# A nanobody against a Micrococcaceae DNA primase/nucleoside triphosphatase C-terminal domain-containing protein

Our target was this Micrococcaceae protein, or possibly one domain of it: MEHEQIESFLNEAVSADPGADEGLSRDELFGLYTSWCFLNQRKPVADSVLWAKLRERQINPDHNTLAMIGPAAADYILASAPAIT

Our starting nanobody, numbered sequentially along the chain, was: EVQLLESGGGLVQPGGSLRLSCAASGFTVSSYAMSWVRQAPGKGPEWVSGIISRSGTTYYADSVKGRFTISRDNSKNTLYLQMNSLRAEDTAVYYCARPGGTSDPSGLAYRGQGTLVTVSS

Here is the predicted structure of the unmutated complex.
């Protein structure tokens, strides 16, 4: 259940962006994951479990080239991103 | 400092077209995966489209595929959303967004103030 949940999150909410100068921070990744859980009516696991699963897929939560996509990205952006002018 | 300014919204009839612009400053648009999201009155946020930084690979929500095109002009540091065959359900405030990235002190994404698109007969 937790393994399938995190696999679905990764398949639906992130994409690889090789060659990018910057990826997603830990705060962005967990925020995005929390938004995905909200939209899918799922209870989020502890952040340590998320980091362990990312590392199993050879994704470093501190140094990655991931981009956010999909409905979770929209929720995260509008819930968490400050408006700037 | 990072700035994002959306423009190009307005009132348009069904079947019409608009091009939205997102003028960026304080960073280079091609260095980040950029996206468009929208929020209709009284509804939750909806992801519309994204463009990957280096490759320029584009992604679209199923609801807009074939009608909307995301693009960028790196010489003007501007992201675009070309919207064709507009429908009433496309009515929303449209926002462009950039991730915060691992080197940004806040670690939070950025978005502009939004631009309103109204599709109405």

Every structure and outcome here came from computed predictions, and none was measured.

## The binder's loops and the target's acidic residues

We began with Ala33Lys/Thr102Tyr/Ala109Phe. Ala33 rested on target Ala67, Thr102 touched target Gly23 and Asp62 and hydrogen-bonded through its backbone to target Glu22, and Ala109 only grazed the surface. These replacements probably impaired binding, according to the prediction. No reliable complex emerged, so crowding by three larger side chains was only a guess.

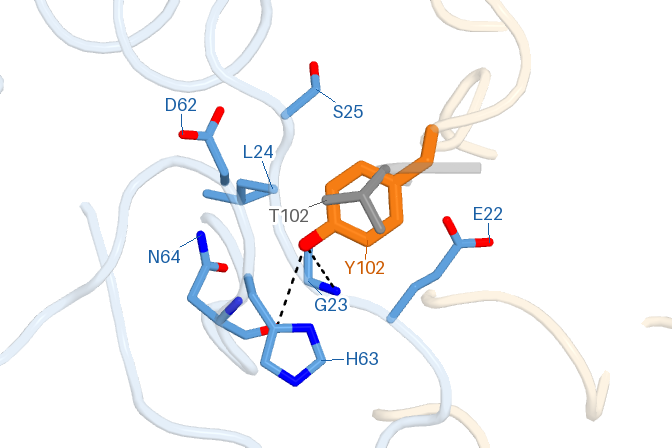
Thr102Tyr is shown with the old side chain in gray, the new in orange, and target residues including Glu22, Gly23 and Asp62 in blue. Here and below, any dashes link polar atoms that lie close in one sampled model; only those that persist from model to model count as bonds in the text.

Next came Tyr59Lys/Gly100Tyr/Ala109Asn. Tyr59 hydrogen-bonded to target Ser15 and the Gly100 backbone to target Glu28, which Ala109 brushed. Relative to the current lead, still the starting design, predicted binding deteriorated sharply. The binder could not be placed with confidence; perhaps its CDR3 loop needed the flexibility of glycine.

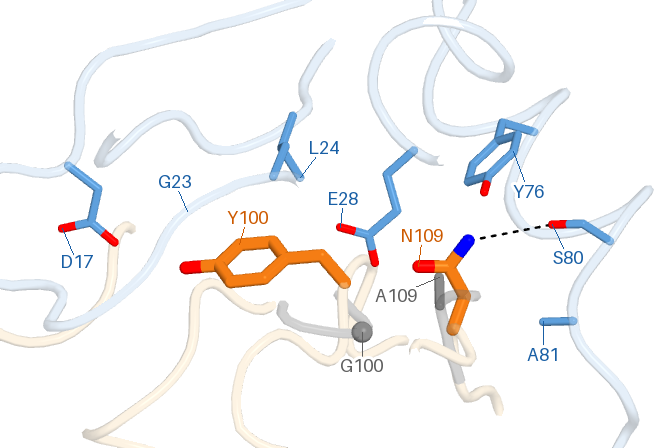
Ala109Asn and Gly100Tyr appear with target Leu24, Glu28 and Tyr76.

Tyr59Phe/Gly101Phe removed the hydroxyl that reached target Ser15 and replaced another glycine whose backbone bonded to target Glu28. Modelled engagement of the target was greatly reduced. Without a dependable structure, we could not separate the missing hydroxyl from the added ring.

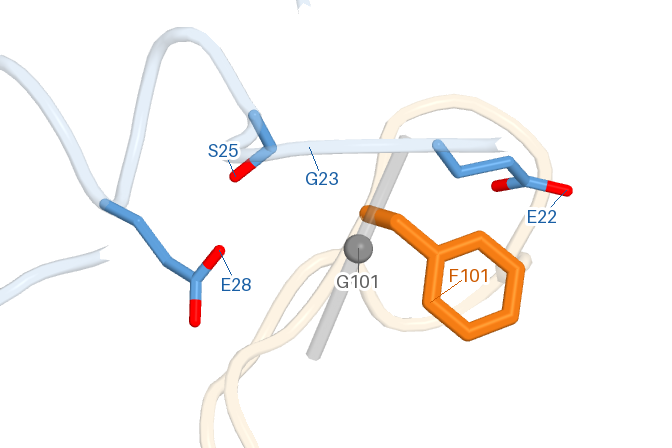
Gly101Phe is drawn beside target Glu22, Gly23, Ser25 and Glu28.

It was through Gly100Asn/Thr102Phe/Leu108His that CDR3 changed next. The backbones of Gly100 and Thr102 bonded to target Glu28 and Glu22, respectively, and Leu108 lay against target Pro82. Predicted affinity fell. The binding geometry was uncertain, leaving the cause open.

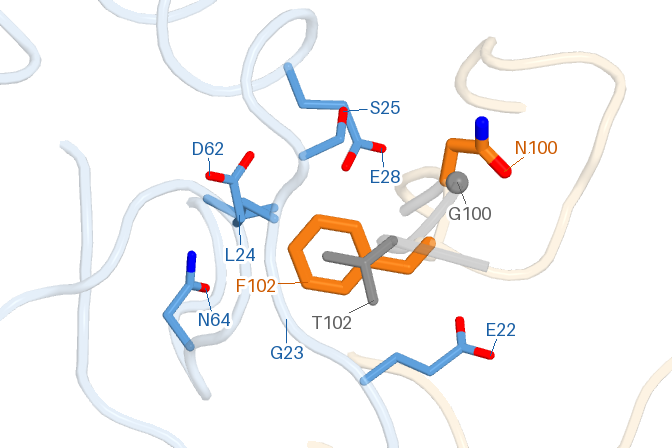
Thr102Phe and Gly100Asn are shown near target Glu22, Glu28 and Asp62.

Ser31His/Ser53His/Ser103Lys replaced a serine in each loop, hydrogen-bonded respectively to target Asp21, Asp17 and Glu22. This variant was predicted to impair binding severely. It gave no trustworthy arrangement, but small hydroxyls plausibly fitted those carboxylates better than larger groups, even a positively charged one.

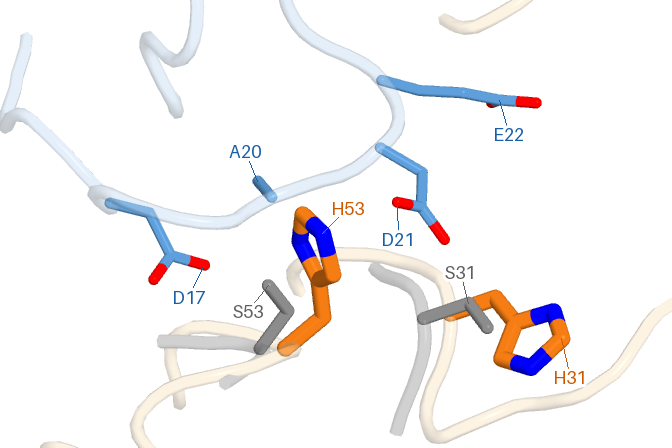
Ser53His and Ser31His appear alongside target Asp17, Ala20 and Asp21.

Ser53Tyr/Arg54Ser/Ser103Tyr changed the serines facing target Asp17 and Glu22, along with an arginine that formed a salt bridge to target Asp21. Against the current lead, computed binding deteriorated steeply. Again the placement was unresolved, though giving up a charge pair while adding bulk seemed a likely cost.

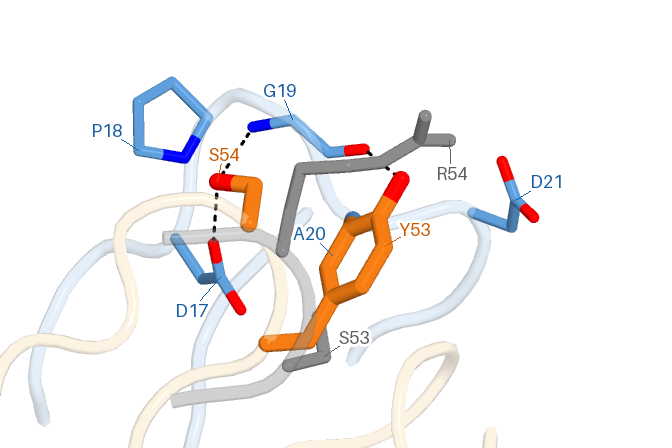
Ser53Tyr and Arg54Ser are drawn against the target loop from Asp17 to Asp21.

## Around target Asp17, Ala67 and Pro82

Ile52Asn/Leu108Gly/Tyr110Arg altered side chains resting on target Asp17, Pro82 and Ile84, respectively. Predicted engagement improved, and this variant became the current lead.

Asn52 stayed against target Asp17 and hydrogen-bonded to the backbone of target Ala16. Gly108 made little contact, while Arg110 lay along target Pro82 and Ile84, and binder Arg111 reached target Leu78 and Ala81. Some contacts disappeared, including the bond from Tyr59 to target Ser15. An amide may have suited the polar loop better than isoleucine, but no replacement was tested alone.

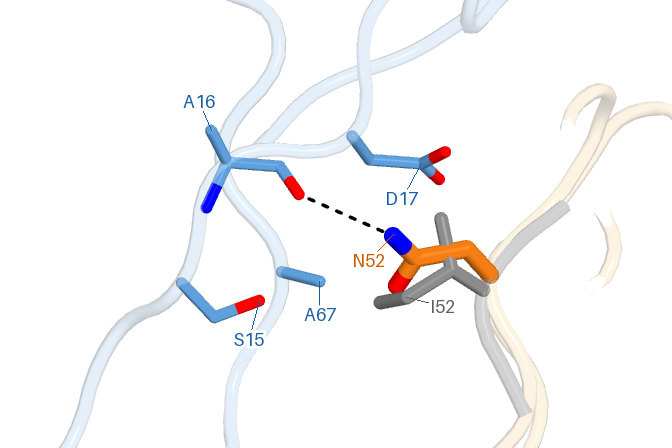
Ile52Asn is shown with target Ser15, Ala16, Asp17 and Ala67.

That lead was then modified through Ala33Tyr/Thr57Pro/Pro99Asn. Ala33 now only skimmed target Asp17 and Ala67, Thr57 had no lasting contact, and Pro99 grazed target Leu24 and Glu28. Expected affinity rose substantially, and all three replacements were carried forward.

Tyr33 spread across target Asp17, Ala67 and Ile69. Asn99 touched target Ala67 and hydrogen-bonded to the target backbone at Leu66 and Met68, while Pro57 stayed out of contact. A ring filling spare room and an amide pairing with a strand were both plausible contributors, although we could not divide the credit.

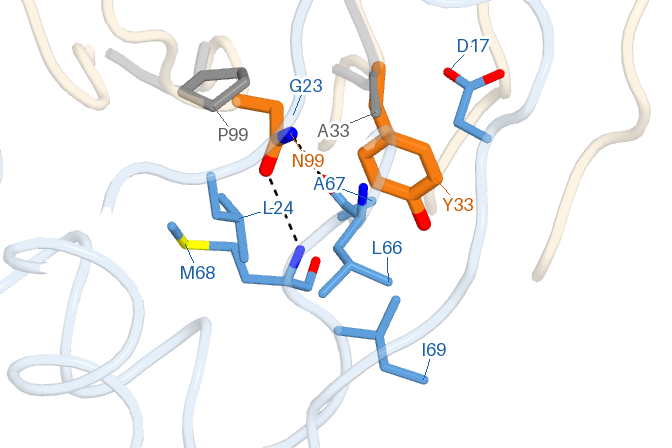
Pro99Asn and Ala33Tyr appear with target Asp17 and Leu66 through Ile69.

Tyr32Trp/Tyr33Lys/Asp104Glu exchanged that ring on target Ala67 and Ile69, plus two residues that brushed target Glu22. By the prediction, it probably weakened binding a great deal. Lys33 bonded to the target backbone at Glu22 and Leu66, but neither Trp32 nor Glu104 held a steady contact, and binder Ser31 and Ser53 lost backbone bonds to the acidic loop. Lysine's hydrogen bonds apparently did not substitute for aromatic packing.

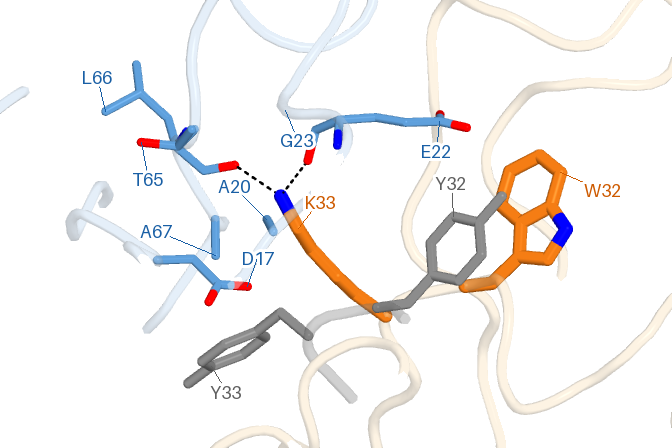
Tyr33Lys and Tyr32Trp are drawn near target Asp17, Glu22, Leu66 and Ala67.

Then came Ser31Asn/Asn99Tyr/Asp104Leu. Ser31 bonded to target Asp21, Asn99 held the target strand at Leu66 and Met68, and Asp104 hardly reached target Glu22. Relative to the current lead, modelled binding deteriorated markedly. Asn31 preserved the serine's contacts, and Leu104 found no stable partner. Tyr99 leaned on target Met68 and Ile77 without the strand hydrogen bonds, suggesting that a large ring suited this position poorly.

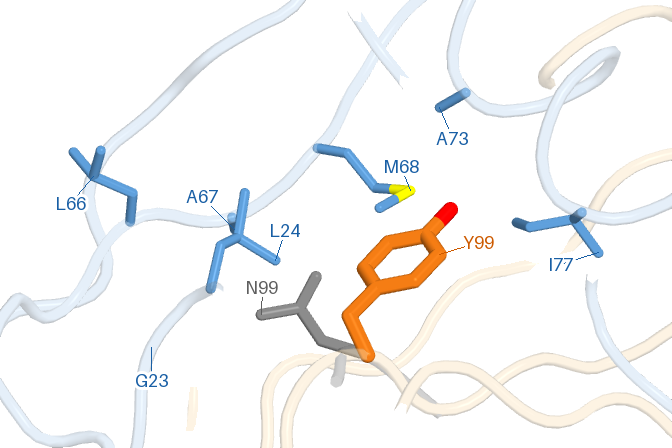
Asn99Tyr is shown among target Leu66, Ala67, Met68 and Ile77.

## The target's acidic loop and C-terminal tail

Asn52Ser/Ser53Leu changed neighbours in CDR2. Asn52 rested on target Asp17, while Ser53 hydrogen-bonded to that aspartate and to the target backbone at Gly19 and Ala20. The predicted effect on engagement was a large reduction. Ser52 scarcely reached the aspartate. Leu53 kept its backbone bond and touched target Asp17 and Ala20, but it had no hydroxyl to bond into the loop, which likely mattered.

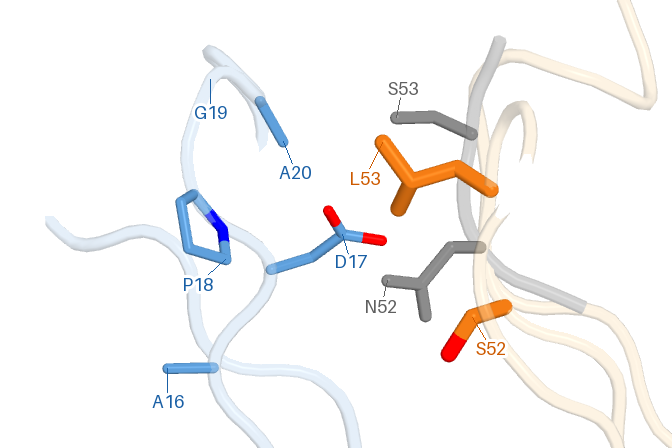
Ser53Leu and Asn52Ser appear beside target Ala16 through Ala20.

It was with Tyr32Trp/Arg110Met that the binder changed next. Tyr32 lightly touched target Asp17 and Glu22, and Arg110 lay on target Pro82 and Ile84. Computed affinity rose, making this the current lead.

Trp32 settled against target Glu22, and Met110 retained only target Ile84. The broader ring may have reached farther, and uncharged methionine may have suited its hydrophobic neighbour, though these modest contact changes did not settle the matter. Tryptophan had found no steady partner in the Lys33 variant, so its role seemed to depend on its surroundings.

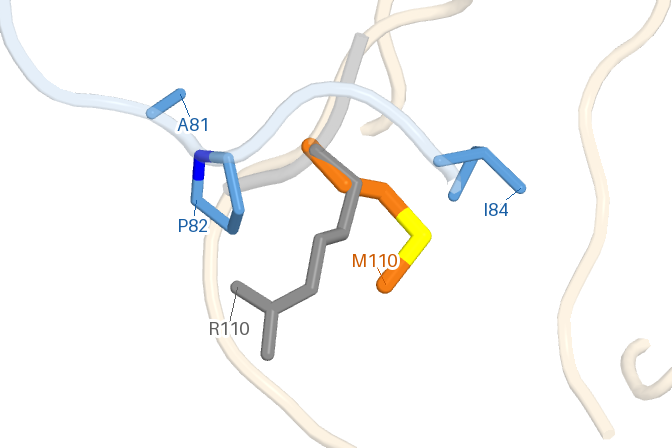
Arg110Met is drawn with target Ala81, Pro82 and Ile84.

Ser31Gly/Ser53Phe/Tyr59Arg replaced the serines holding target Asp21 and Asp17, and a tyrosine that now merely grazed target Ser15. It was expected to impair binding heavily. Arg59 gained a hydrogen bond to target Ser15 and a salt bridge to target Asp17. However, Gly31 let go of target Asp21, and Phe53 only rested on target Gly19. The new charge pair apparently could not repay the lost serine network.

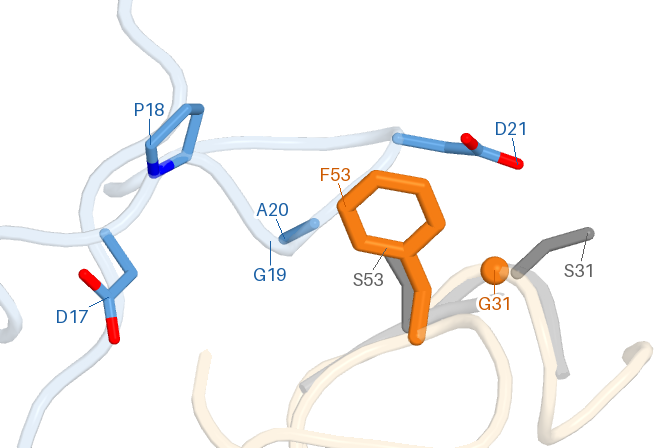
Ser53Phe and Ser31Gly are shown along target Asp17 through Asp21.

## CDR3 and the surface around target Gly23 and Met68

Asn99Pro/Thr102Ser restored proline where asparagine bonded to target Leu66 and Met68, and trimmed a threonine whose backbone bonded to target Glu22. Predicted binding persisted about unchanged, so the current lead stayed.

Pro99 gave up the strand bonds and sat against target Leu24. Ser102 kept the bond to target Glu22 and added others to the target backbone at Gly23 and Asn64, while binder Tyr33 bonded to the backbone of target Met68. These gains may have offset the loss, so Asn99 did not appear indispensable.

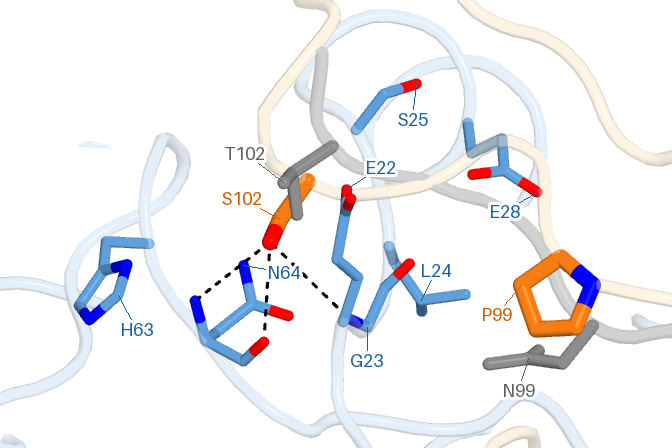
Thr102Ser and Asn99Pro appear with target Glu22, Gly23, Leu24 and Asn64.

Trp32Tyr/Asn99Pro/Thr102Arg removed the same strand-binding amide, along with the tryptophan and threonine that contacted target Glu22. Modelled engagement was reduced relative to the current lead. Tyr32 made only glancing contact, Pro99 lay on target Met68 and Ile77, and Arg102 touched target Ser25 without the former backbone bond. Since proline had just been tolerated, suspicion fell on positions 32 and 102, including the absence of a compensating serine.

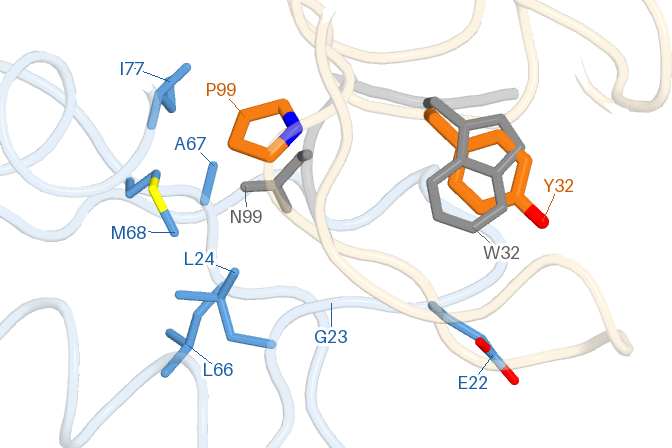
Asn99Pro and Trp32Tyr are drawn near target Glu22, Met68 and Ile77.

Through Trp32Asn/Ala97Tyr/Gly101Lys, the binder exchanged its ring on target Glu22, a methyl group on target Ile77, and a glycine paired backbone to backbone with target Gly23. Its predicted affinity fell sharply. Asn32 and Lys101 barely met the target. Tyr97 added contacts with target Met68, but binder Met110 and Arg111 lost part of their hold on the target's tail, perhaps because added bulk displaced CDR3.

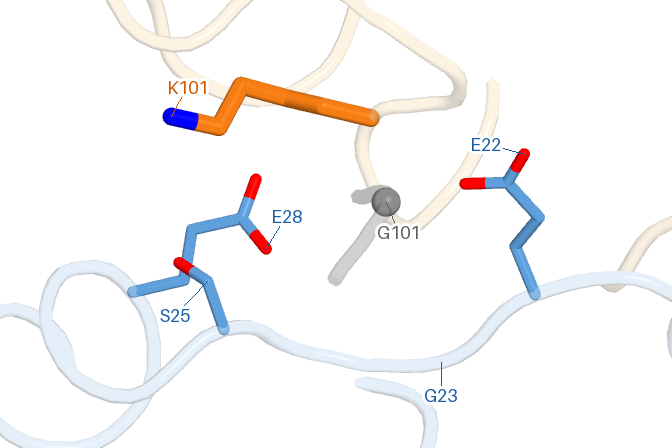
Gly101Lys is shown beside target Glu22, Gly23, Ser25 and Glu28.

Ser53Phe/Ser103Tyr/Ala109Thr replaced the serine bonded into the target's Asp17 loop, another that skimmed target Glu22, and an alanine whose backbone bonded to target Glu28. The prediction was that binding probably suffered greatly. Tyr103 reached target Asp62 through Asn64, and Thr109 added a side-chain bond to target Glu28 and touched target Met68 and Tyr76. Yet Phe53 retained only target Ala20, and binder Ser31 lost target Asp21. Losses at the acidic loop seemingly outweighed the gains.

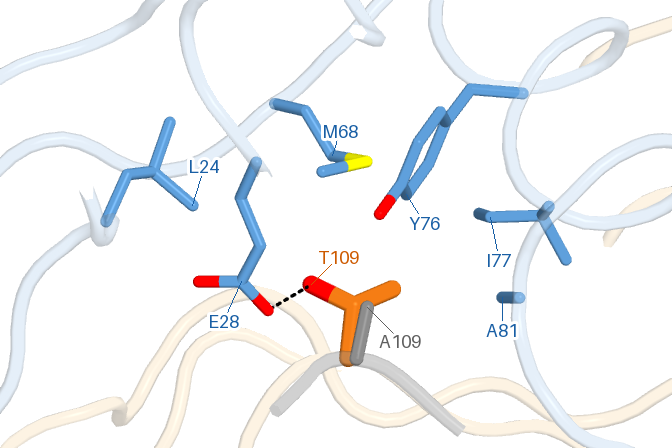
Ala109Thr appears with target Glu28, Met68 and Tyr76.

## The interface as a whole

The best design carried Tyr32Trp/Ala33Tyr/Ile52Asn/Thr57Pro/Pro99Asn/Leu108Gly/Tyr110Met. Its interface was confidently modelled, and it was predicted to bind far better than the start.

Its sequence was: EVQLLESGGGLVQPGGSLRLSCAASGFTVSSWYMSWVRQAPGKGPEWVSGINSRSGPTYYADSVKGRFTISRDNSKNTLYLQMNSLRAEDTAVYYCARNGGTSDPSGGAMRGQGTLVTVSS

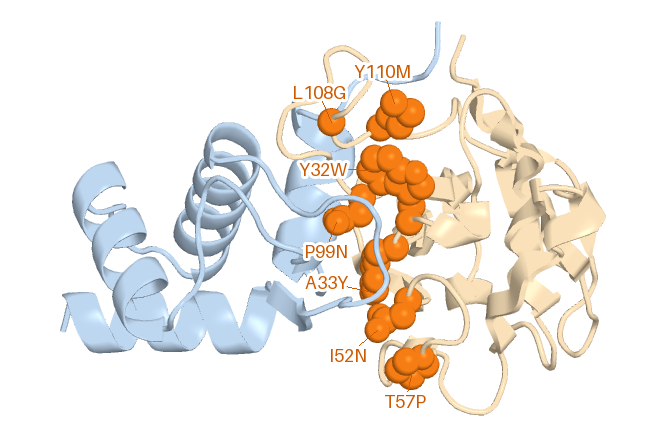
The whole complex is shown with the target in pale blue, the binder in pale orange, and side chains that differ from the start as orange spheres.

So what did this target want? At its acidic loop, the predictions favored small polar binder residues, Ser31, Asn52 and Ser53, with Arg54 pairing with target Asp21. They favored aromatic rings at binder positions 32 and 33, against target Glu22 and the patch around target Ala67. Position 99 accepted a strand-binding asparagine, or proline when accompanied by Ser102.

The favored design also kept a largely hydrophobic face, with binder Val37, Pro45, Tyr95 and Ala97 against the target helix bearing Ile77 and Leu78, and Trp47 on target Ile69, although most of that face was never varied. Binder Met110 and Arg111 held the target's tail around Ile84.

The predictions disfavored variants with lysine at 33, tyrosine at 97 or 99, larger side chains at 100 through 102 and, most consistently, bulk at 53. Because replacements always came in groups, each preference remained an inference, but together they favored preserving the close hydrogen bonds to the acidic loop and adding bulk only where there was room.